A lone tyrosine, set at the end of an acidic loop, marks this site on the major tail protein from Streptomyces. Around it lie a second acidic loop and a stretch rich in alanine and threonine. The binder was a nanobody of 117 residues, numbered here sequentially along the chain, as is the target. All structures and outcomes below were predicted by computer, and none was tested experimentally.

Target sequence: MATETHAFVDWTSRDSDQRATGAMDGRTVTVRGPLRETDLNEEYTGFGTSSFDPSLPTSDAIELKSKPENPEFTVDFGAEVHDAVFYLGSLGSILTLPVDTVATKLSGDQDFTVENNNVVVGVAKNATATAPSDSNGSVRISRPTPFRSITFNLKPNAAIEEDGVMLQIGG

Starting nanobody: EVQLVESGGGLVQPGGSLRLSCAASGGTRFYSWSGWFRQAPGKEREFVAAIRKYSRLTAYADSVKGRFTISADNSKNTAYLQMNSLKPEDTAVYYCAKAQLGVWLDWGQGTLVTVSS

In the starting model, the nanobody's CDR1 lay against that tyrosine, the target's Y44, and its neighbours E42 and E43. CDR2 faced the target's I160 to D163, while CDR3 reached the target's short helix at T45 and G46 and its loop around A131. Each variant was made from the best design so far, called the parent, and compared with it. All substitutions are in the nanobody.

## Variant 1: G102Y

G102, in CDR3, only grazed the target's loop from T130 to S133. For G102Y, predicted binding was lower, and the parent was kept. No reliable pose emerged, so there were no new contacts to read. Glycine lets a backbone approach closely, and a tyrosine ring may have been too bulky here.

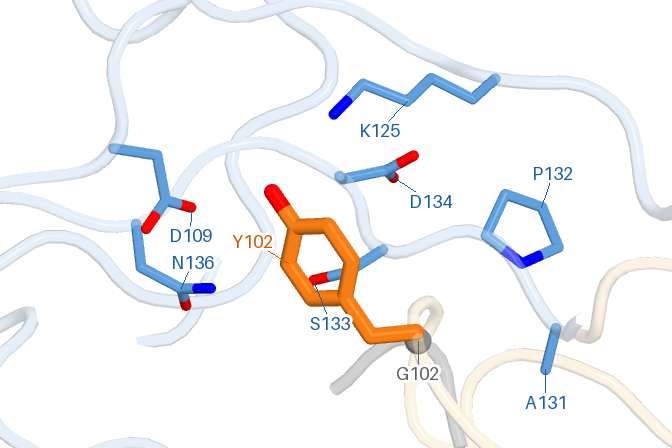
G102Y laid onto the parent's pose near target A131, P132 and S133, with the old side chain gray, the new one orange and target residues blue. In every panel, a dashed line is a polar contact in that particular model; the text goes by what most predictions agree on, which may be fewer bonds.

## Variant 2: S32Q

S32, in CDR1, made only faint contact with the target's S90. Under S32Q, predicted binding was greatly improved, and this variant became the parent. Q32 hydrogen-bonded to the target's S90 and D134, probably because the longer side chain reached polar partners that serine could not. The gain came despite losses elsewhere, including the salt bridge from the nanobody's K53 to the target's E42.

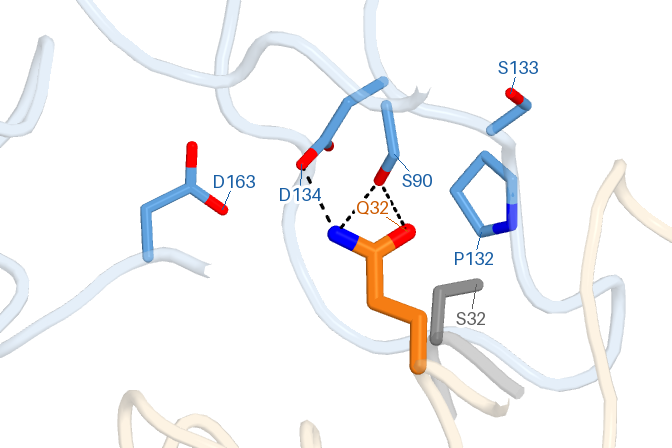
S32Q with target S90, S133, D134 and D163.

## Variant 3: F30L+A50P+R52P

F30, in CDR1, nestled among the target's E42, Y44, E63, S90 and M166. In CDR2, A50 brushed target A127 and T128, while R52 formed salt bridges with target D134 and D163 and a hydrogen bond to the backbone of K125. Following F30L+A50P+R52P, the nanobody was predicted to bind far more weakly, with no dependable pose. The prolines may have distorted CDR2 as well as removing its arginine, but the substitutions could not be judged separately.

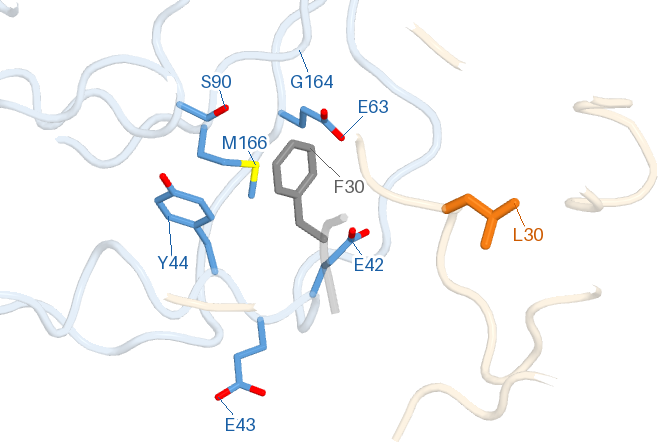
F30L laid onto the parent's pose among target E42, Y44, E63, S90 and M166.

## Variant 4: R52S+Q100L

R52 paired with the target's D134 and D163. Q100, in CDR3, leaned on target Y44 and hydrogen-bonded to T45. In the prediction, R52S+Q100L was a large setback, and the complex could not be placed with confidence. Serine has neither the charge nor the length to bridge aspartates, which is a likely cause, although Q100L may have contributed.

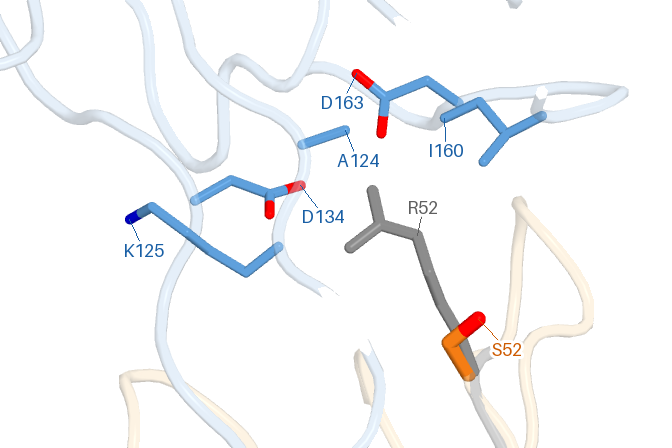
R52S laid onto the parent's pose near target K125, D134, I160 and D163.

## Variant 5: Y54N+L105Y

Y54, in CDR2, rested against the target's R36 and E162, and L105, in CDR3, scarcely reached target T45. For Y54N+L105Y, computed binding was much lower, and no trustworthy pose remained. An aromatic ring can lie along the long side chains of arginine and glutamate, and asparagine may have covered too little of them. The added bulk at 105 was another possible cause.

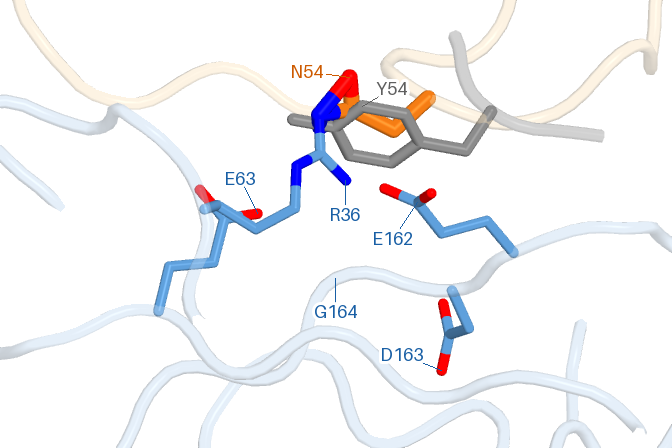
Y54N with target R36, E63 and E162.

## Variant 6: Q100G+L101V+G102N

In CDR3, Q100 engaged the target's Y44 and T45, L101 lay on target T45 and G46, and G102 shared a backbone hydrogen bond with target A131. Under Q100G+L101V+G102N, predicted binding was improved, and all three substitutions were carried forward.

G100 gave up the bonds to T45, and V101 settled against target Y44, G46 and S133. N102 kept the A131 bond and added a hydrogen bond to the backbone of target S133. The loop seemed to fit better as a unit, though no single substitution could be credited.

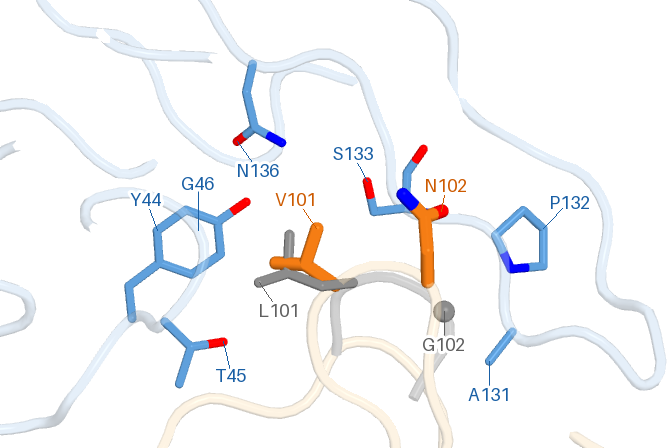
L101V and G102N with target Y44, T45, G46, A131 and S133.

## Variant 7: W33L+A59M

W33, in CDR1, spread across the target's K125 to A127 and A131 and hydrogen-bonded to the backbone of P132. A59, in CDR2, sat against target A127. Following W33L+A59M, the nanobody was expected to bind much more weakly, and its pose became uncertain. Leucine lacks tryptophan's broad face and hydrogen-bond donor, while methionine may have crowded A127.

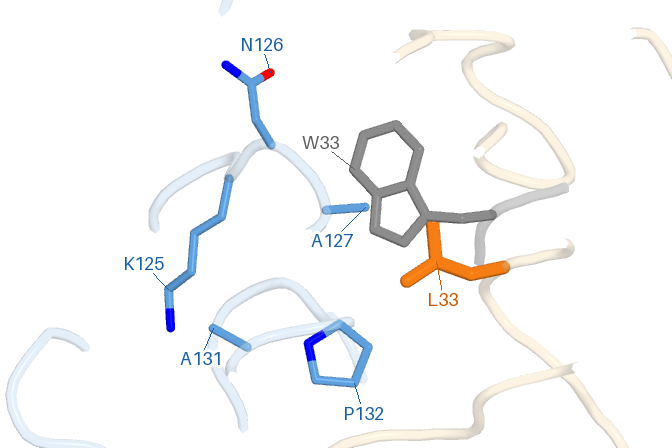
W33L with target K125, N126, A127, A131 and P132.

## Variant 8: F30M+N102W

F30 contacted the target's E42, Y44, E63 and S90, and N102 bonded to the target backbone at A131 and S133. F30M+N102W amounted to a large predicted setback, without a credible pose. Tryptophan at 102 recalled the earlier tyrosine, suggesting limited room there, but the loss of the ring at 30 could also have been responsible.

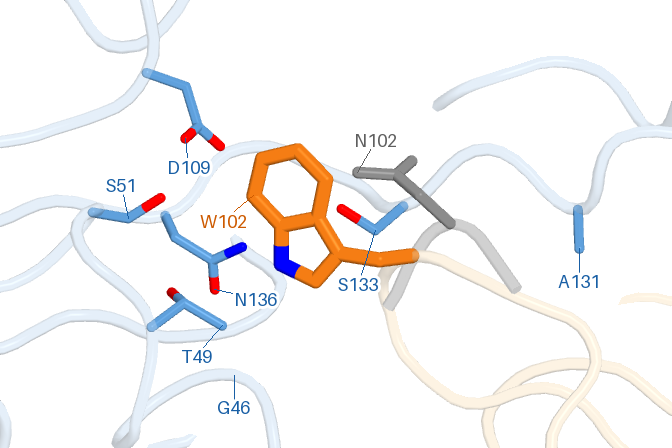
N102W laid onto the parent's pose near target G46, A131, S133 and N136.

## Variant 9: F30L

Besides lying against the target's Y44 and its neighbours, F30 shared a backbone hydrogen bond with target E43. For F30L alone, predicted binding was far lower. L30 kept that bond and touched target T38, E42, E43, Y44 and M166, but no longer E63 or S90. The nanobody's W33 also slipped off target K125. A branched side chain apparently filled this pocket less well than a flat ring, even though both are hydrophobic.

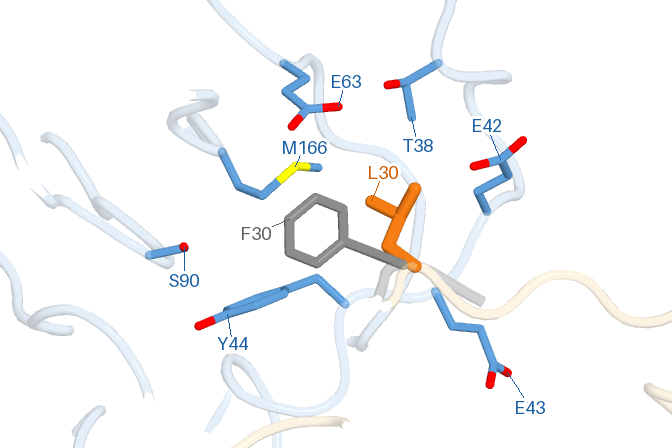
F30L with target T38, E42, Y44, E63, S90 and M166.

## Variant 10: F30Y+R52T

F30 occupied the pocket beside the target's Y44, and R52 bridged target D134 and D163. Under F30Y+R52T, modelled binding was severely impaired, and no reliable pose was found. Threonine could not have kept the salt bridges, so this result left open whether the pocket would accept tyrosine's extra hydroxyl.

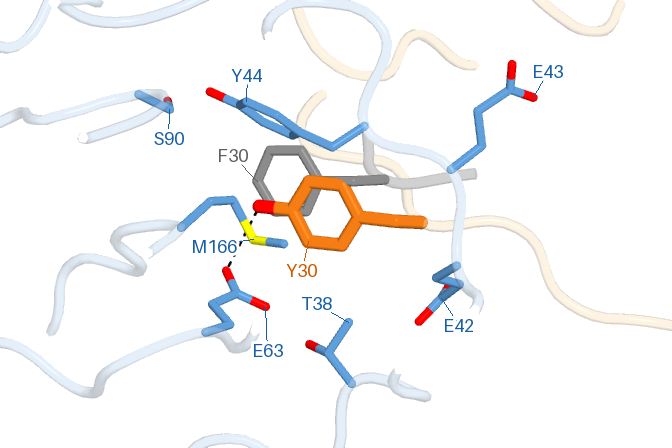
F30Y with target E42, Y44, E63, S90 and M166.

## Variant 11: Y54L+L57Y+G100S

In this parent, Y54 lay against the target's R36, E63, E162 and G164 and hydrogen-bonded to E63. L57, also in CDR2, covered target I160, and G100 skimmed target A131 and S133. Following Y54L+L57Y+G100S, the nanobody was predicted to bind far more weakly and had no settled pose. Leucine at 54 gave up both ring and hydroxyl, though the larger residues at 57 and 100 may also have fitted poorly.

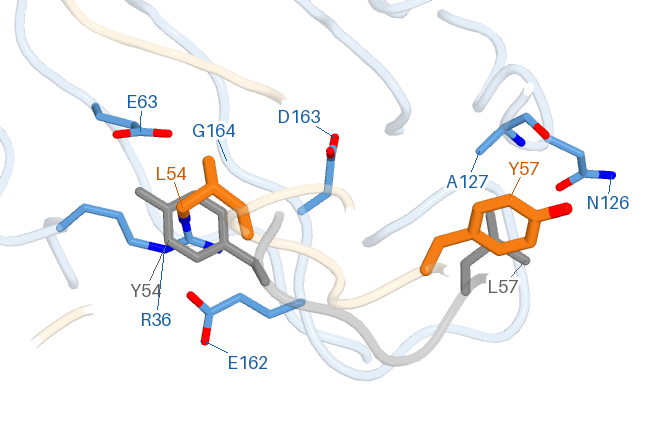
Y54L and L57Y with target R36, E63, N126, A127 and E162.

## Variant 12: V101L

V101 fitted against the target's Y44, G46 and S133. The prediction for V101L was a large setback, with no dependable pose. Yet leucine had occupied this position in the starting design. The remodelled CDR3, with G100 and N102, probably left room only for the shorter valine, a reminder that a residue's suitability can depend on its neighbours.

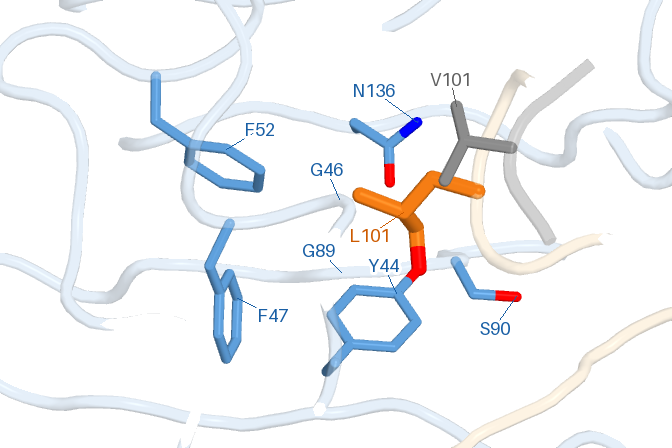
V101L with target Y44, G46 and S90.

## Variant 13: F30V

F30 reached from the target's E42 and Y44 across to E63 and S90. For F30V, computed binding was much lower, and the nanobody could not be placed reliably. Valine is shorter still than leucine and presumably left much of the pocket empty.

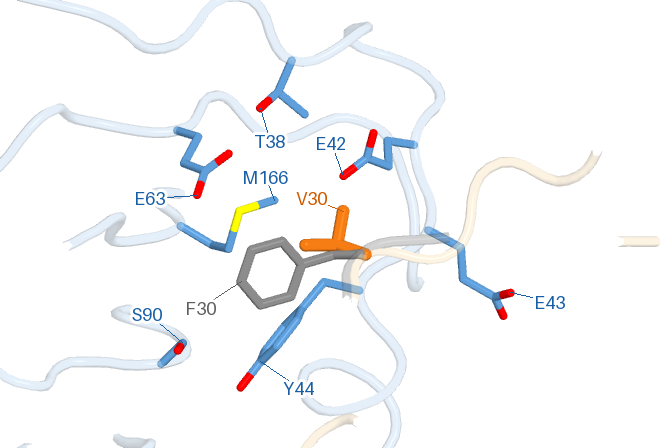
F30V laid onto the parent's pose among target E42, Y44, E63, S90 and M166.

## Variant 14: S55G+A99G

S55, in CDR2, rested on the target's I160, and A99, at the base of CDR3, only grazed target A131. Under S55G+A99G, predicted binding was improved, and the variant became the parent. Both glycines made only marginal contact, while the nanobody's W104 gained packing against target A129. These contacts did little to explain the result, although extra backbone freedom may have helped either loop settle.

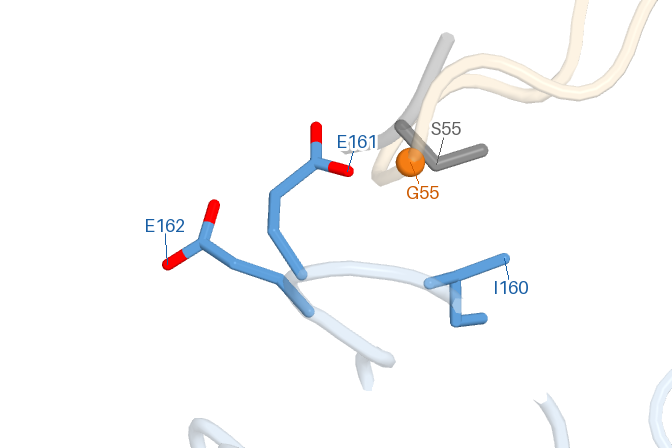
S55G with target I160, E161 and E162.

## Variant 15: W33I+R52W

W33 covered the target's N126, A127, A131 and P132, while R52 paired with target D134 and D163 and lay along I160. Following W33I+R52W, the nanobody was expected to bind far more weakly, with no credible pose. Isoleucine offered less surface at 33, and tryptophan at 52 put an uncharged ring beside the aspartates. Either could have been enough.

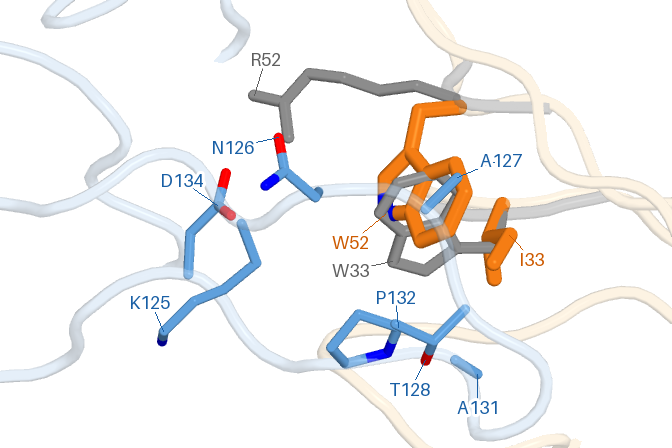
R52W and W33I laid onto the parent's pose near target N126, A127, P132 and D134.

## Variant 16: F30Q

F30 was enclosed by the target's E42, Y44, E63, S90 and M166. F30Q was a predicted setback, though a milder one than leucine or valine had been in the previous parent. Q30 stayed in the pocket and hydrogen-bonded to target E42 and E63, but the nanobody's Q32 lost its bonds to target S90 and D134. The new polar contacts may have partly offset the missing ring, which perhaps also helped to position Q32.

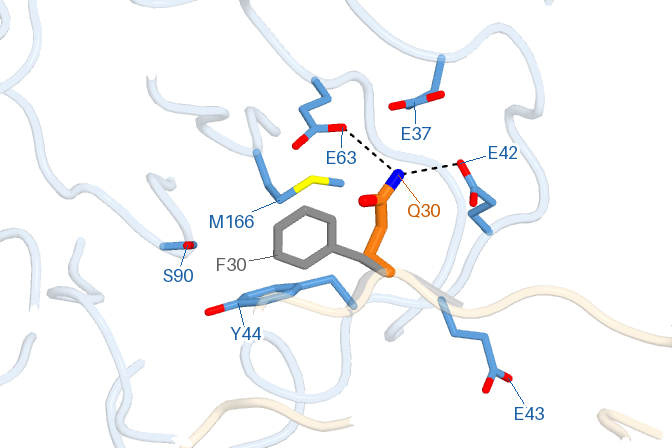
F30Q with target E42, Y44, E63, S90 and M166.

## Variant 17: R29N+Y54S+W104M

R29, in CDR1, formed a salt bridge with the target's E43, and Y54 lay on target R36 and E162. W104, in CDR3, covered target A129 and A131 and hydrogen-bonded to the backbone of A129. For R29N+Y54S+W104M, predicted binding was far lower, and no convincing pose remained. All three CDRs lost a charge or a ring at once, so the cause could not be narrowed down.

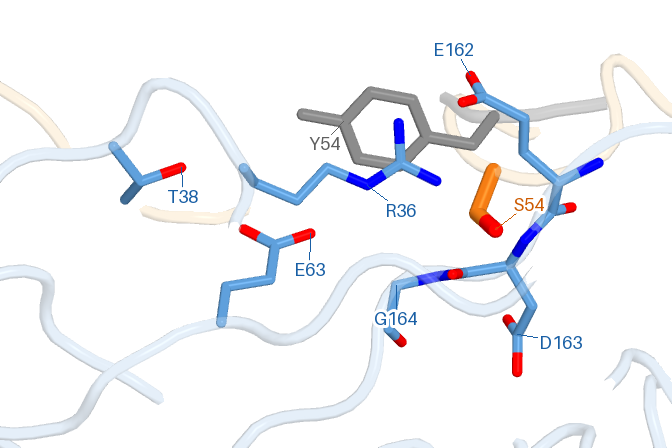
Y54S laid onto the parent's pose near target R36, E63 and E162.

## Variant 18: L57W+A59W

L57 lay against the target's I160, and A59 against target A127. Under L57W+A59W, modelled binding was severely impaired, leaving the pose uncertain. Two tryptophans so close together probably overfilled the space between CDR2 and the target.

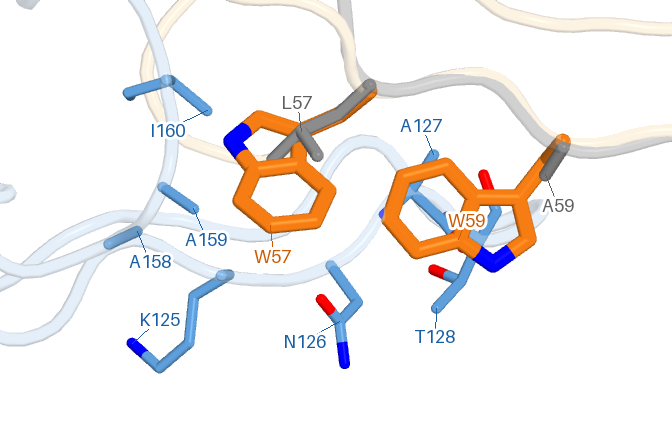
L57W and A59W laid onto the parent's pose near target N126, A127, T128 and I160.

## What the predictions favor

The best design was variant 14, carrying S32Q+S55G+A99G+Q100G+L101V+G102N. It was predicted to bind far better than the starting nanobody, and its interface was modelled with confidence.

Final nanobody: EVQLVESGGGLVQPGGSLRLSCAASGGTRFYQWSGWFRQAPGKEREFVAAIRKYGRLTAYADSVKGRFTISADNSKNTAYLQMNSLKPEDTAVYYCAKGGVNVWLDWGQGTLVTVSS

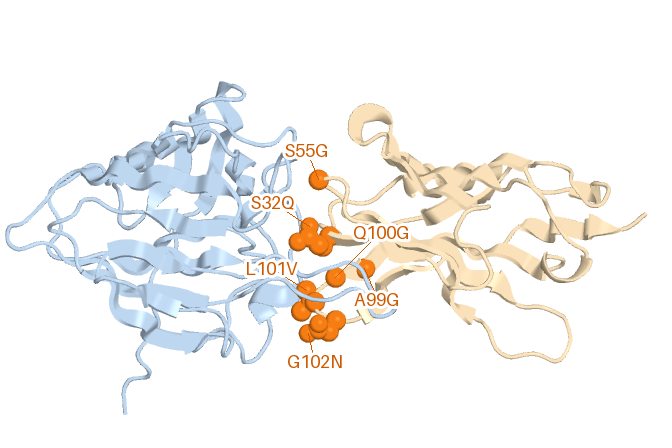
The final complex, with the target pale blue, the nanobody pale orange and the side chains that differ from the start as orange spheres.

The clearest evidence came from single substitutions. The predictions favored phenylalanine at nanobody position 30, in the pocket beside the target's Y44, and glutamine at 32, reaching target S90 and D134. In the remodelled CDR3, they favored valine over leucine at 101, against target Y44 and G46.

Other preferences rested on combined substitutions and were less certain. The target's acidic residues appeared to suit arginine, with nanobody R52 facing D134 and D163, R29 facing E43, and the untested R56 facing E161. Nanobody W33 and W104 supplied broad rings and hydrogen bonds to the target's backbone along its loop from N126 to P132, while Y54 covered target R36 and E162. Asparagine at 102 and glycines at 55, 99 and 100 accompanied predicted gains.

For this target, the predictions argued against shrinking the aromatic anchors, removing the charge at 52, or adding bulk at 57, 59, 101 and 102. They favored keeping the rings and arginines in place, with compact residues around them and polar side chains long enough to reach their partners.